# Side-chain swaps in a minibinder against HosA

HosA is a bacterial transcriptional regulator, and the sequence used here may cover only one domain of it.

Target sequence: MTLNTMPGHLIRRLHQHSTQVFQQRMKAAGLDLTPVQFAAMGAVKDTPGIDQASIAAAIAYDRATIGGVIDRLISKGWVARNVSKRDRRAREVFLTDKGAQVFAEVLPLVAALQDDVLTGLSDAERAQFCALAQKVSDAFEAG

The binder is a helical miniprotein of 65 residues.

Starting sequence: MLEKVSEKFIELLKRGGYDTFDELFEDLQKWASKRVEDDYEYEYIMATVVHAGRPIFAYYKKNFQ

Co-folded model of the target and the binder:
């Protein structure tokens, strides 16, 4: 098995490609956000008032670094964070009105760019790729 | 910019007053956020420092604080 065919290497290359596609499409639309920022906003939209640690879990991101992502979103005016009255260690996160507008604008663009992430695969191959990736991901989380 | 953030990590570590890595790292994230404008670079740097910094903090706390 050569380096170029190792699953870990292939995954690293695909991650780089996916990130570049996302960045190019956001830049073309004049939008300033990263894939992690998008995912975090999505988790907050789905559960307004979600605590910061739960966002990290929901998007499979590092618990120690999620705070920096949220701070950046607050600086952009897209997210607000409050300390819970019942647990002052809990940090409840909400989308602002502006953040909700931005997310609604970005969501269809992110959905559309997914076609570019798996360039070179047929529709059937894309479905198989996603199913196999999900299977591996589920097995990893069950262990 | 990674070098400057790494140097700040060491500065905060030597200053002391942190009970946990997470407390130190939170301050480091705030400091770096004001100085690293590109979001992709910021995310990369912070992810890199958290992985290296946890064992360094544990060692320093045990041996020097």
């Amino acid at each position: 098995m050569t380096l170029n065919t190792m699953p870990g290497h292939l995954i690293r290359r695909l991650h780089q490609h996916s990130t570049q596609v996302f960045q190019q499409r956001m830049k073309a639309a004049g939008l300033d956000l990263t894939p992690v920022q998008f995912a975090a906003m999505g988790a907050v939209k789905d559960t307004p008032g979600i605590d910061q640690a739960s966002i990290a879990a929901a998007i499979a991101y590092d618990r120690a670094t999620i705070g920096g992502v949220i701070d950046r979103l607050i600086s952009k005016g897209w997210v607000a964070r409050n300390v819970s009255k019942r647990d002052r260690r809990a940090r409840e996160v909400f989308l602002t009105d502006k953040g909700a507008q931005v997310f609604a604008e970005v969501l269809p663009l992110v959905a559309a760019l997914q076609d570019d992430v798996l360039t070179g695969l047929s529709d059937a191959e894309r479905a198989q790729f996603c199913a196999l990736a999900q299977k591996v991901s589920d097995a990893f989380e069950a262990g | 910019m990674l070098e400057k953030v790494s140097e700040k990590f060491i500065e905060l570590l030597k200053r002391g007053g942190y009970d946990t890595f997470d407390e130190l790292f939170e301050d480091l994230q705030k400091w770096a956020s004001k100085r690293v404008e590109d979001d992709y670079e910021y995310e990369y740097i912070m992810a890199t420092v958290v992985h290296a910094g946890r064992p360094i903090f544990a060692y320093y706390k045990k041996n020097f604080q």

The site on HosA takes in Thr19 to Gln23, the loop and helix from Asp32 to Gln37, another loop and helix from Tyr61 to Lys76, and the strand residues Arg81 and Arg91.

Every structure and outcome here is computed, and none is measured. Each round applies its swaps to the incumbent, the best design so far. Swaps always refer to the binder, and target residues are labelled as such.

## Round 1

The swaps are p.Tyr42Phe and p.Glu43Ile, both in helix 3. Tyr42 rests against target Gly68 and Arg72, while Glu43 hydrogen-bonds to target Thr34. The variant is far inferior by the score. Phe42 keeps the ring's contacts and binder Tyr40 gains a bond to the backbone of target Leu33, but Ile43 lies against target Thr34 and Val36 without a hydrogen bond. That missing bond is the likelier cost.

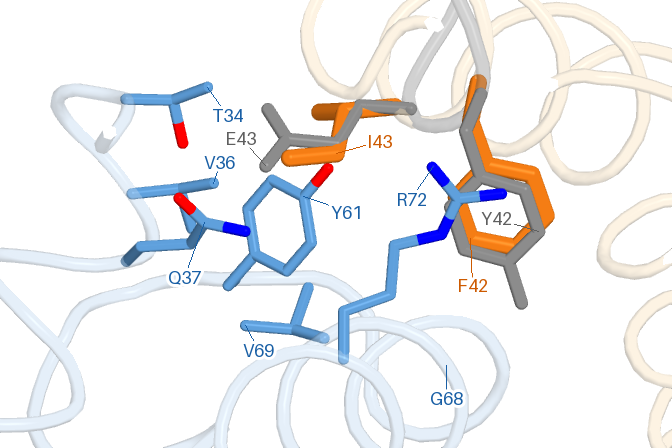
The swaps p.Glu43Ile and p.Tyr42Phe near target Thr34, Val36, Gly68 and Arg72, with old side chains gray, new ones orange and target residues blue. In every panel, a dashed line is a polar contact in that particular model; some don't hold up in repeat predictions, and the text doesn't count them.

## Round 2

Helix 2 takes p.Gln29Glu and p.Ser33Asp. Gln29 hydrogen-bonds to the backbone of target Ala64 and Gly68, and Ser33 to target Arg72. The prediction is about level, so the incumbent stays. Glu29 keeps only the Gly68 bond, while Asp33 forms a salt bridge with the arginine; loss and gain may cancel.

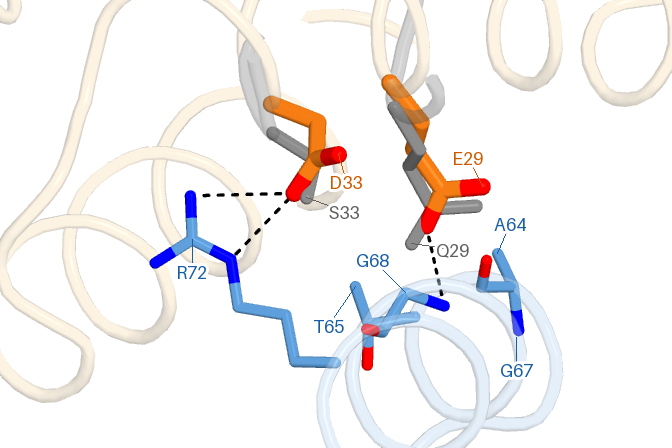
The swaps p.Gln29Glu and p.Ser33Asp beside target Ala64, Gly68 and Arg72.

## Round 3

This round pairs p.Asp39Gly with p.Arg54His in helix 3. Asp39 forms salt bridges with target Arg72 and Lys76 and hydrogen-bonds to target Gln37, whereas Arg54 grazes target Asp62 and Ala64. The pair comes out far behind in the prediction, with no reliable binding geometry. Removing such a well-connected carboxylate is a plausible cause, though neither swap is tested alone.

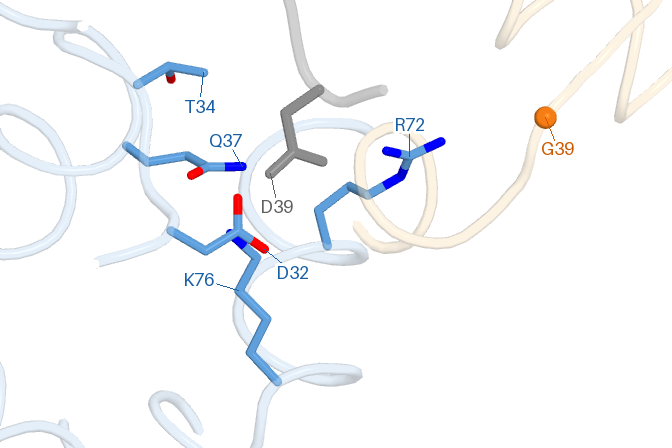
The swap p.Asp39Gly, overlaid on the incumbent's pose, with target Gln37, Arg72 and Lys76.

## Round 4

Next come p.Glu37Asp in the loop and p.Met46Leu in helix 3. Glu37 bonds through its backbone to target Arg72, and Met46 just reaches target Thr65. The score is essentially unchanged, and neither swap is kept. Asp37 preserves the backbone bond. Leu46 settles against target Thr65 and binder Val50 against target Ala64, but binder Gln29 loses its bond to that alanine, perhaps offsetting the added packing.

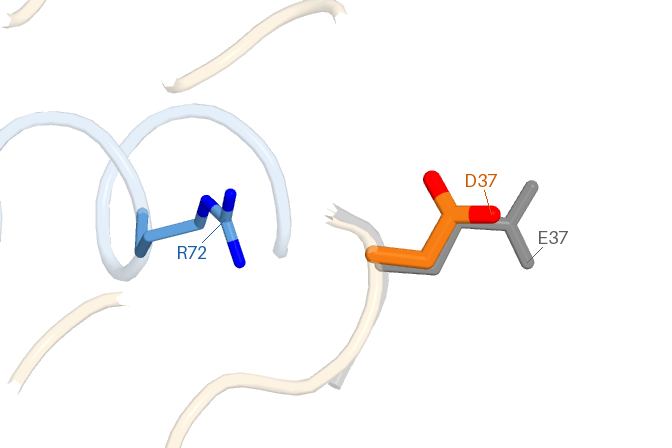
The swap p.Glu37Asp beside target Arg72.

## Round 5

Here p.Ser33Lys accompanies p.Tyr40Glu. Ser33 hydrogen-bonds to target Arg72, and Tyr40, early in helix 3, covers target Thr19, Gln23, Thr34 and Pro35. By the score the result is far inferior, and the binder cannot be placed with confidence. Glutamate probably cannot replace the ring's broad surface, and lysine may repel the arginine.

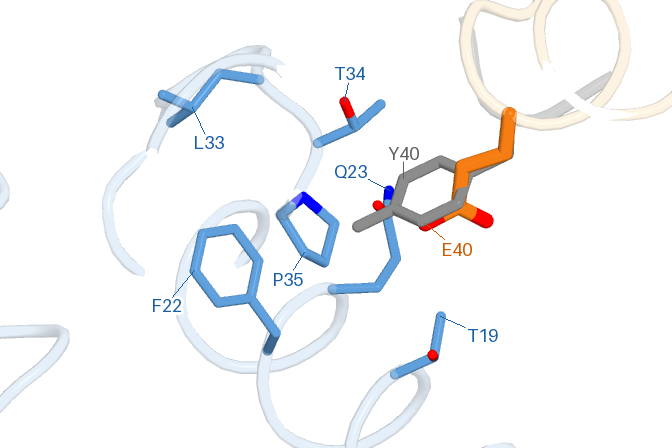
The swap p.Tyr40Glu among target Thr19, Gln23, Thr34 and Pro35.

## Round 6

The swaps are p.Asp22Leu in helix 2 and p.Asp38Tyr in the loop. These aspartates only brush target Ala64 and Arg72, respectively. The variant comes out behind in the prediction. Leu22 now packs against the alanine and Tyr38 remains marginal, so the contacts do not explain the decline.

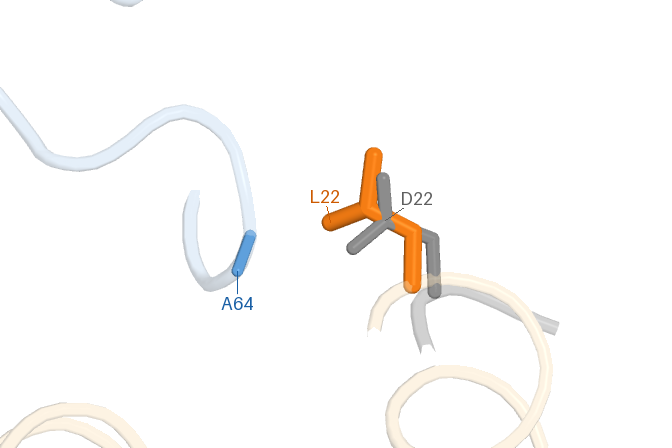
The swap p.Asp22Leu next to target Ala64.

## Round 7

Helix 3 receives p.Tyr42Trp and p.Glu43Val, replacing the ring over target Gly68 and Arg72 and the hydrogen-bond partner of target Thr34. This design is far inferior by the score. No dependable pose emerges. Valine cannot make the side-chain bond, and tryptophan may be too bulky for its space.

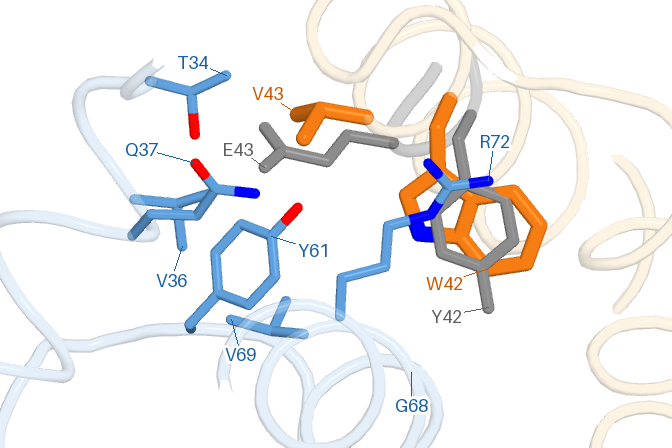
The swaps p.Glu43Val and p.Tyr42Trp with target Thr34, Val36, Gly68 and Arg72.

## Round 8

This round combines p.Gln29Glu with p.Tyr40Arg. Gln29 bonds to the target backbone at Ala64 and Gly68, and Tyr40 spans the patch around target Pro35. The prediction puts the variant far behind. Glu29 again holds only target Gly68, and Arg40 packs against target Gln23 alone. Since Glu29 is tolerated in round 2, losing the tyrosine's packing is the stronger suspect.

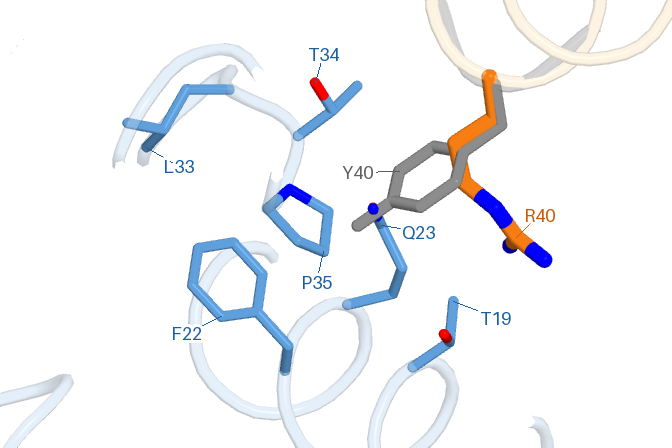
The swap p.Tyr40Arg facing target Thr19, Gln23, Thr34 and Pro35.

## Round 9

The loop swap p.Val36Ile joins p.Tyr42Phe. Binder Val36 makes a backbone hydrogen bond to target Arg72, and Tyr42 lies on target Gly68 and Arg72. The variant is superior by the score and becomes the incumbent. Both new residues keep those contacts. Elsewhere, binder Arg54 gains a salt bridge to target Asp62, Val50 packs against that same aspartate, and Gln29 against target Thr65, while Asp39 stops packing against target Gln37. A small shift in the binder's seating may be responsible, though neither swap can claim it alone. The result also points to Ile43 as the liability in round 1.

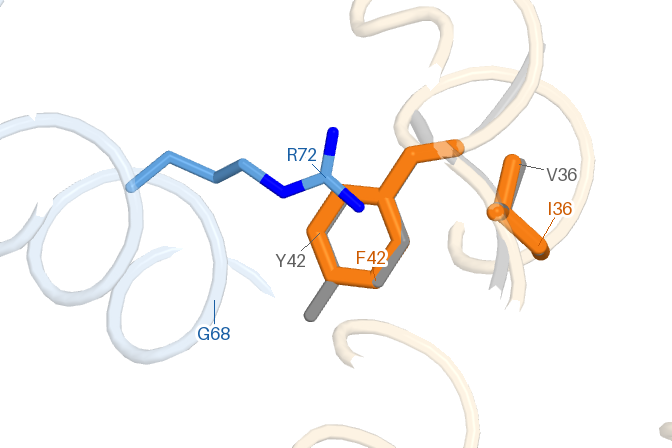
The swaps p.Tyr42Phe and p.Val36Ile around target Gly68 and Arg72.

## Round 10

The swaps are p.Phe25Met in helix 2 and p.Ala47Gly in helix 3. Phe25 sits against target Ala64 and Thr65, and Ala47 skims the latter. The pair comes out ahead in the prediction and is carried forward. Met25 keeps only the alanine contact, and Gly47 has no lasting target partner. However, binder Phe21 and Asp22 now pack against target Ala64, and Asp39 regains its packing with target Gln37. Less bulk may let neighbouring residues approach more closely.

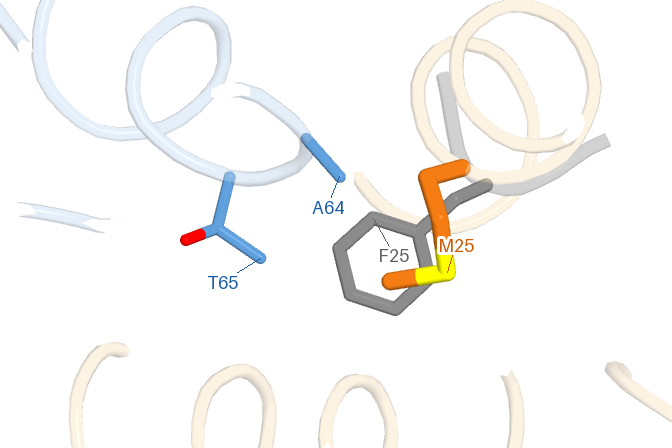
The swap p.Phe25Met beside target Ala64 and Thr65.

## Round 11

Now p.Asp22His is paired with p.Val50Arg. In the incumbent, Asp22 forms a salt bridge with target Arg63 and touches target Ala64, while Val50, in helix 3, meets target Asp62 and Thr65. The variant is far inferior by the score. Arg50 adds a salt bridge to the aspartate, but His22 scarcely reaches the target. The lost pairing at position 22, crowding at 50, or both may outweigh the new bridge.

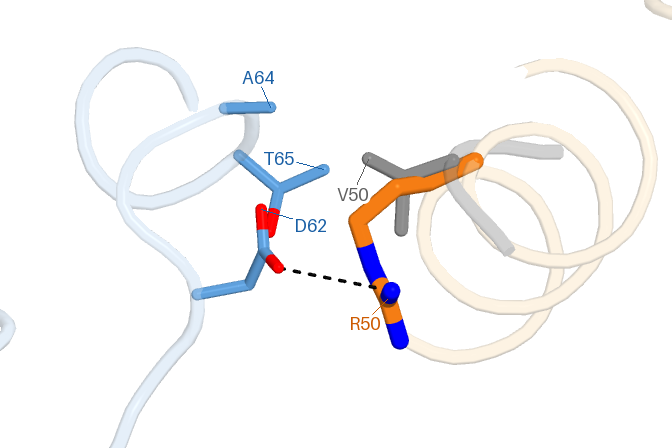
The swap p.Val50Arg with target Asp62, Ala64 and Thr65.

## Round 12

This round makes p.Gln29Ala and p.Arg54Tyr. Gln29 bonds to the target backbone and lies along target Thr65 and Gly68; Arg54 pairs with target Asp62. In the prediction the design falls far behind. Ala29 only grazes the glycine, and Tyr54 finds no stable contact. Lost packing and a lost charge pair probably both contribute.

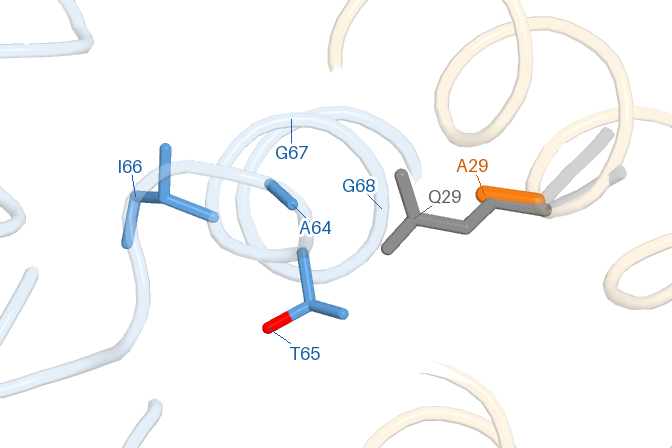
The swap p.Gln29Ala over target Ala64 through Gly68.

## Round 13

Helix 3 takes p.Glu43Ala and p.Val50Ser. Glu43 bonds to target Thr34 and touches target Val36, while Val50 rests on target Asp62 and Thr65. The outcome is far inferior by the score, and the binder's placement is uncertain. Trimming both side chains plausibly removes support at separate points along the helix.

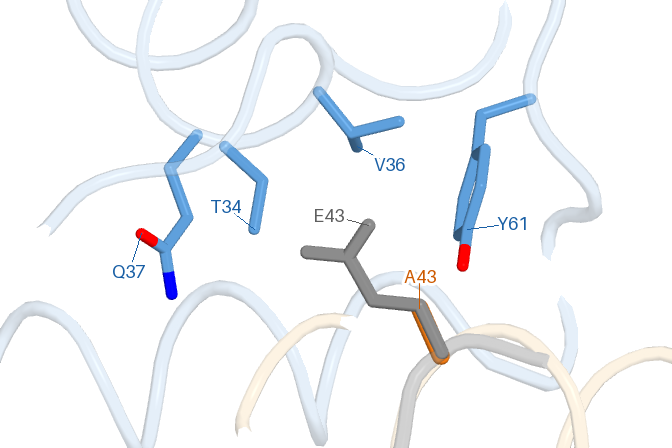
The swap p.Glu43Ala, overlaid on the incumbent's pose, near target Thr34, Val36, Gln37 and Tyr61.

## Round 14

The swaps p.Glu43Tyr and p.Arg54Lys replace the partners of target Thr34 and Asp62, respectively. The variant comes out far behind in the prediction and has no trustworthy pose. Tyrosine may not fit where glutamate bonds, and lysine, although positive, lacks arginine's reach and forked tip.

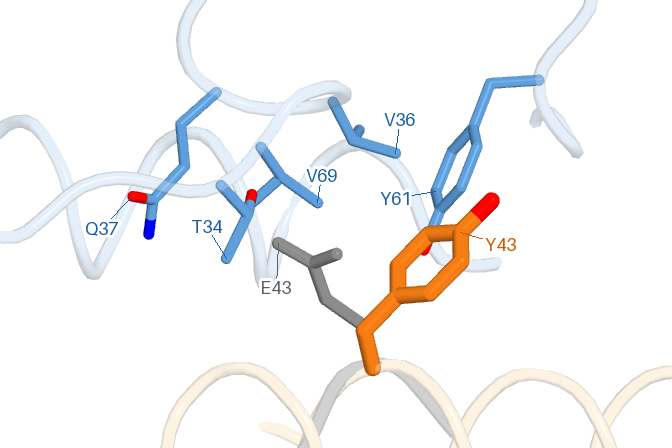
The swap p.Glu43Tyr, overlaid on the incumbent's pose, near target Thr34, Val36, Tyr61 and Val69.

## Round 15

Here p.Asp38Glu comes with p.Val50Leu. Asp38 has only glancing contact with target Arg72, whereas Val50 fits against target Asp62 and Thr65. By the score this pair is far inferior. No convincing complex is modelled. Position 50 is the more engaged, so leucine's extra length may be the problem, but that remains an inference.

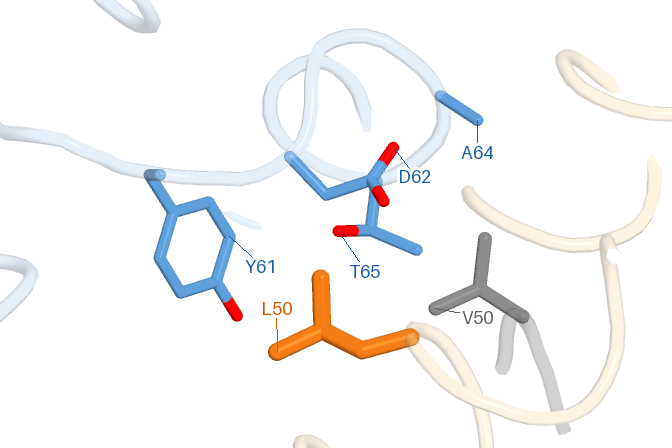
The swap p.Val50Leu, overlaid on the incumbent's pose, with target Tyr61, Asp62, Ala64 and Thr65.

## Round 16

The swaps are p.Gln29Tyr and p.Asp38Ser. Gln29 bonds to the backbone of target Ala64 and Gly68 and packs against target Thr65 and Gly68; Asp38 brushes target Arg72. The variant comes out ahead in the prediction and takes over as incumbent. Tyr29 gives up the hydrogen bonds but lies across target Thr65, Gly67 and Gly68, while Ser38 stays peripheral. Glycines leave a flat helix surface that probably suits a ring, although removing the charge at 38 may also help.

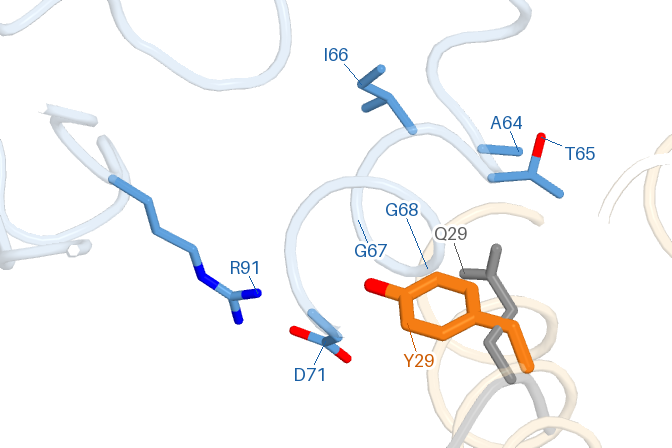
The swap p.Gln29Tyr over target Ala64, Thr65, Gly67 and Gly68.

## Round 17

This round joins p.Ser33Glu to p.Arg54Lys. Ser33 bonds to target Arg72 through both backbone and side chain, and Arg54 bridges to target Asp62. The design is far inferior by the score. Glu33 keeps only the backbone bond and sits near the like-charged target Asp71, while Lys54 loses the bridge. Binder Asp22 and Met25 also lose their packing with target Ala64, which Val50 gains. Repulsion and the missing charge pair may together unseat the binder.

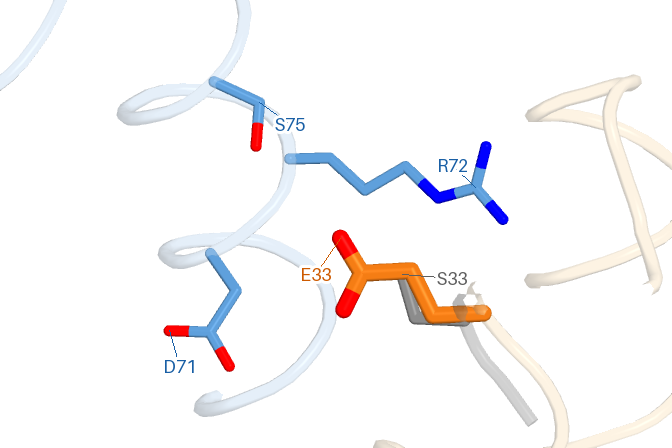
The swap p.Ser33Glu beside target Asp71, Arg72 and Ser75.

## Round 18

Helix 3 receives p.Tyr40Asn and p.Glu43Leu. Tyr40 covers the patch around target Pro35, and Glu43 hydrogen-bonds to target Thr34. The prediction leaves this variant far behind, without a well-defined pose. Asparagine is probably too small for the patch, and leucine has no polar group to offer the threonine.

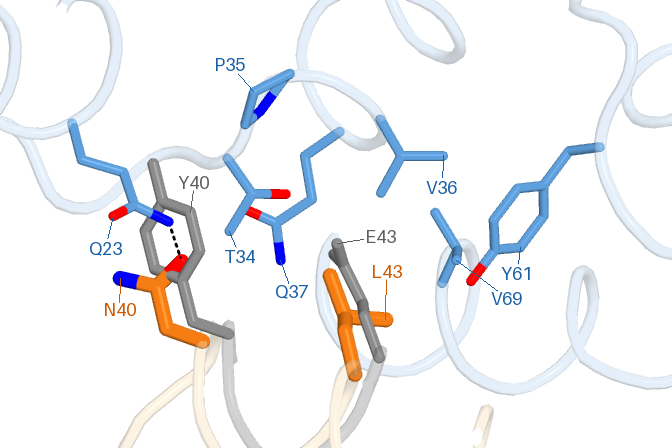
The swaps p.Tyr40Asn and p.Glu43Leu with target Gln23, Thr34, Pro35 and Val36.

## Round 19

Helix 2 takes p.Glu26Lys and p.Tyr29Phe. Glu26 forms a salt bridge with target Arg91, and Tyr29 covers target Thr65, Gly67 and Gly68. The variant is far inferior by the score. Lys26 puts a positive charge beside the arginine, and Phe29 retains only the threonine contact. Charge reversal is a likely cause, but the hydroxyl's contribution cannot be separated from it.

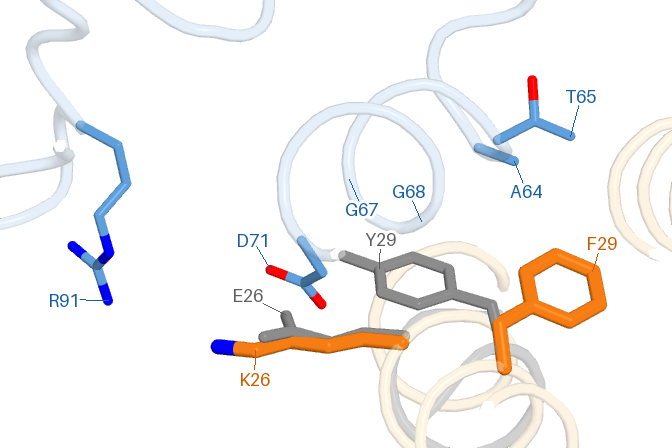
The swaps p.Tyr29Phe and p.Glu26Lys near target Thr65, Gly67, Gly68 and Arg91.

## What HosA asks of a binder

The best design is that of round 16, far superior to the start by the score and with a confidently predicted interface. It carries p.Phe25Met, p.Gln29Tyr, p.Val36Ile, p.Asp38Ser, p.Tyr42Phe and p.Ala47Gly.

Final sequence: MLEKVSEKFIELLKRGGYDTFDELMEDLYKWASKRIESDYEFEYIMGTVVHAGRPIFAYYKKNFQ

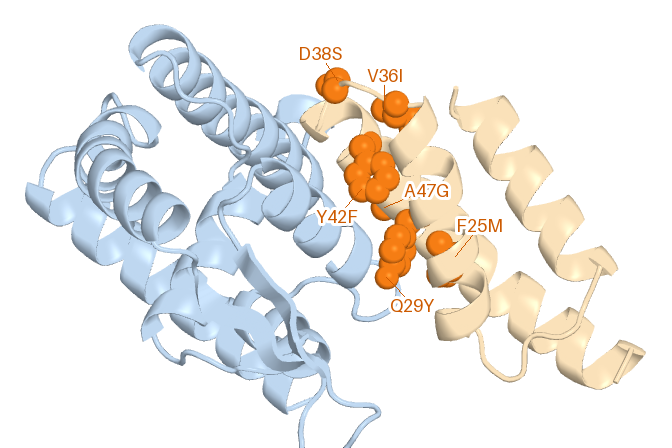
The whole final complex, with the target pale blue, the binder pale orange and side chains that differ from the start as orange spheres.

Because the swaps come in pairs, preferences at single positions are inferred. On helix 3, the predictions favor a broad ring at 40 over target Pro35, phenylalanine at 42 against target Gly68 and Arg72, glutamate at 43 bonded to target Thr34, and a compact valine at 50. On helix 2, they favor tyrosine at 29 across target Gly67 and Gly68, with reduced bulk at 25 accompanied by glycine at 47 on helix 3.

The modelled interface also rests on matched charges: Asp22 with target Arg63, Glu26 with target Arg91, Asp39 with target Arg72 and Lys76, and Arg54 with target Asp62. The binder backbone at 33, 36 and 37 holds target Arg72, helped by the Ser33 hydroxyl.

The predictions disfavor variants that replace Tyr40 or Glu43, remove or reverse those charges, or substitute lysine for Arg54. The same goes for variants with a long charged side chain at 33, alanine at 29, or a larger or more polar residue at 50.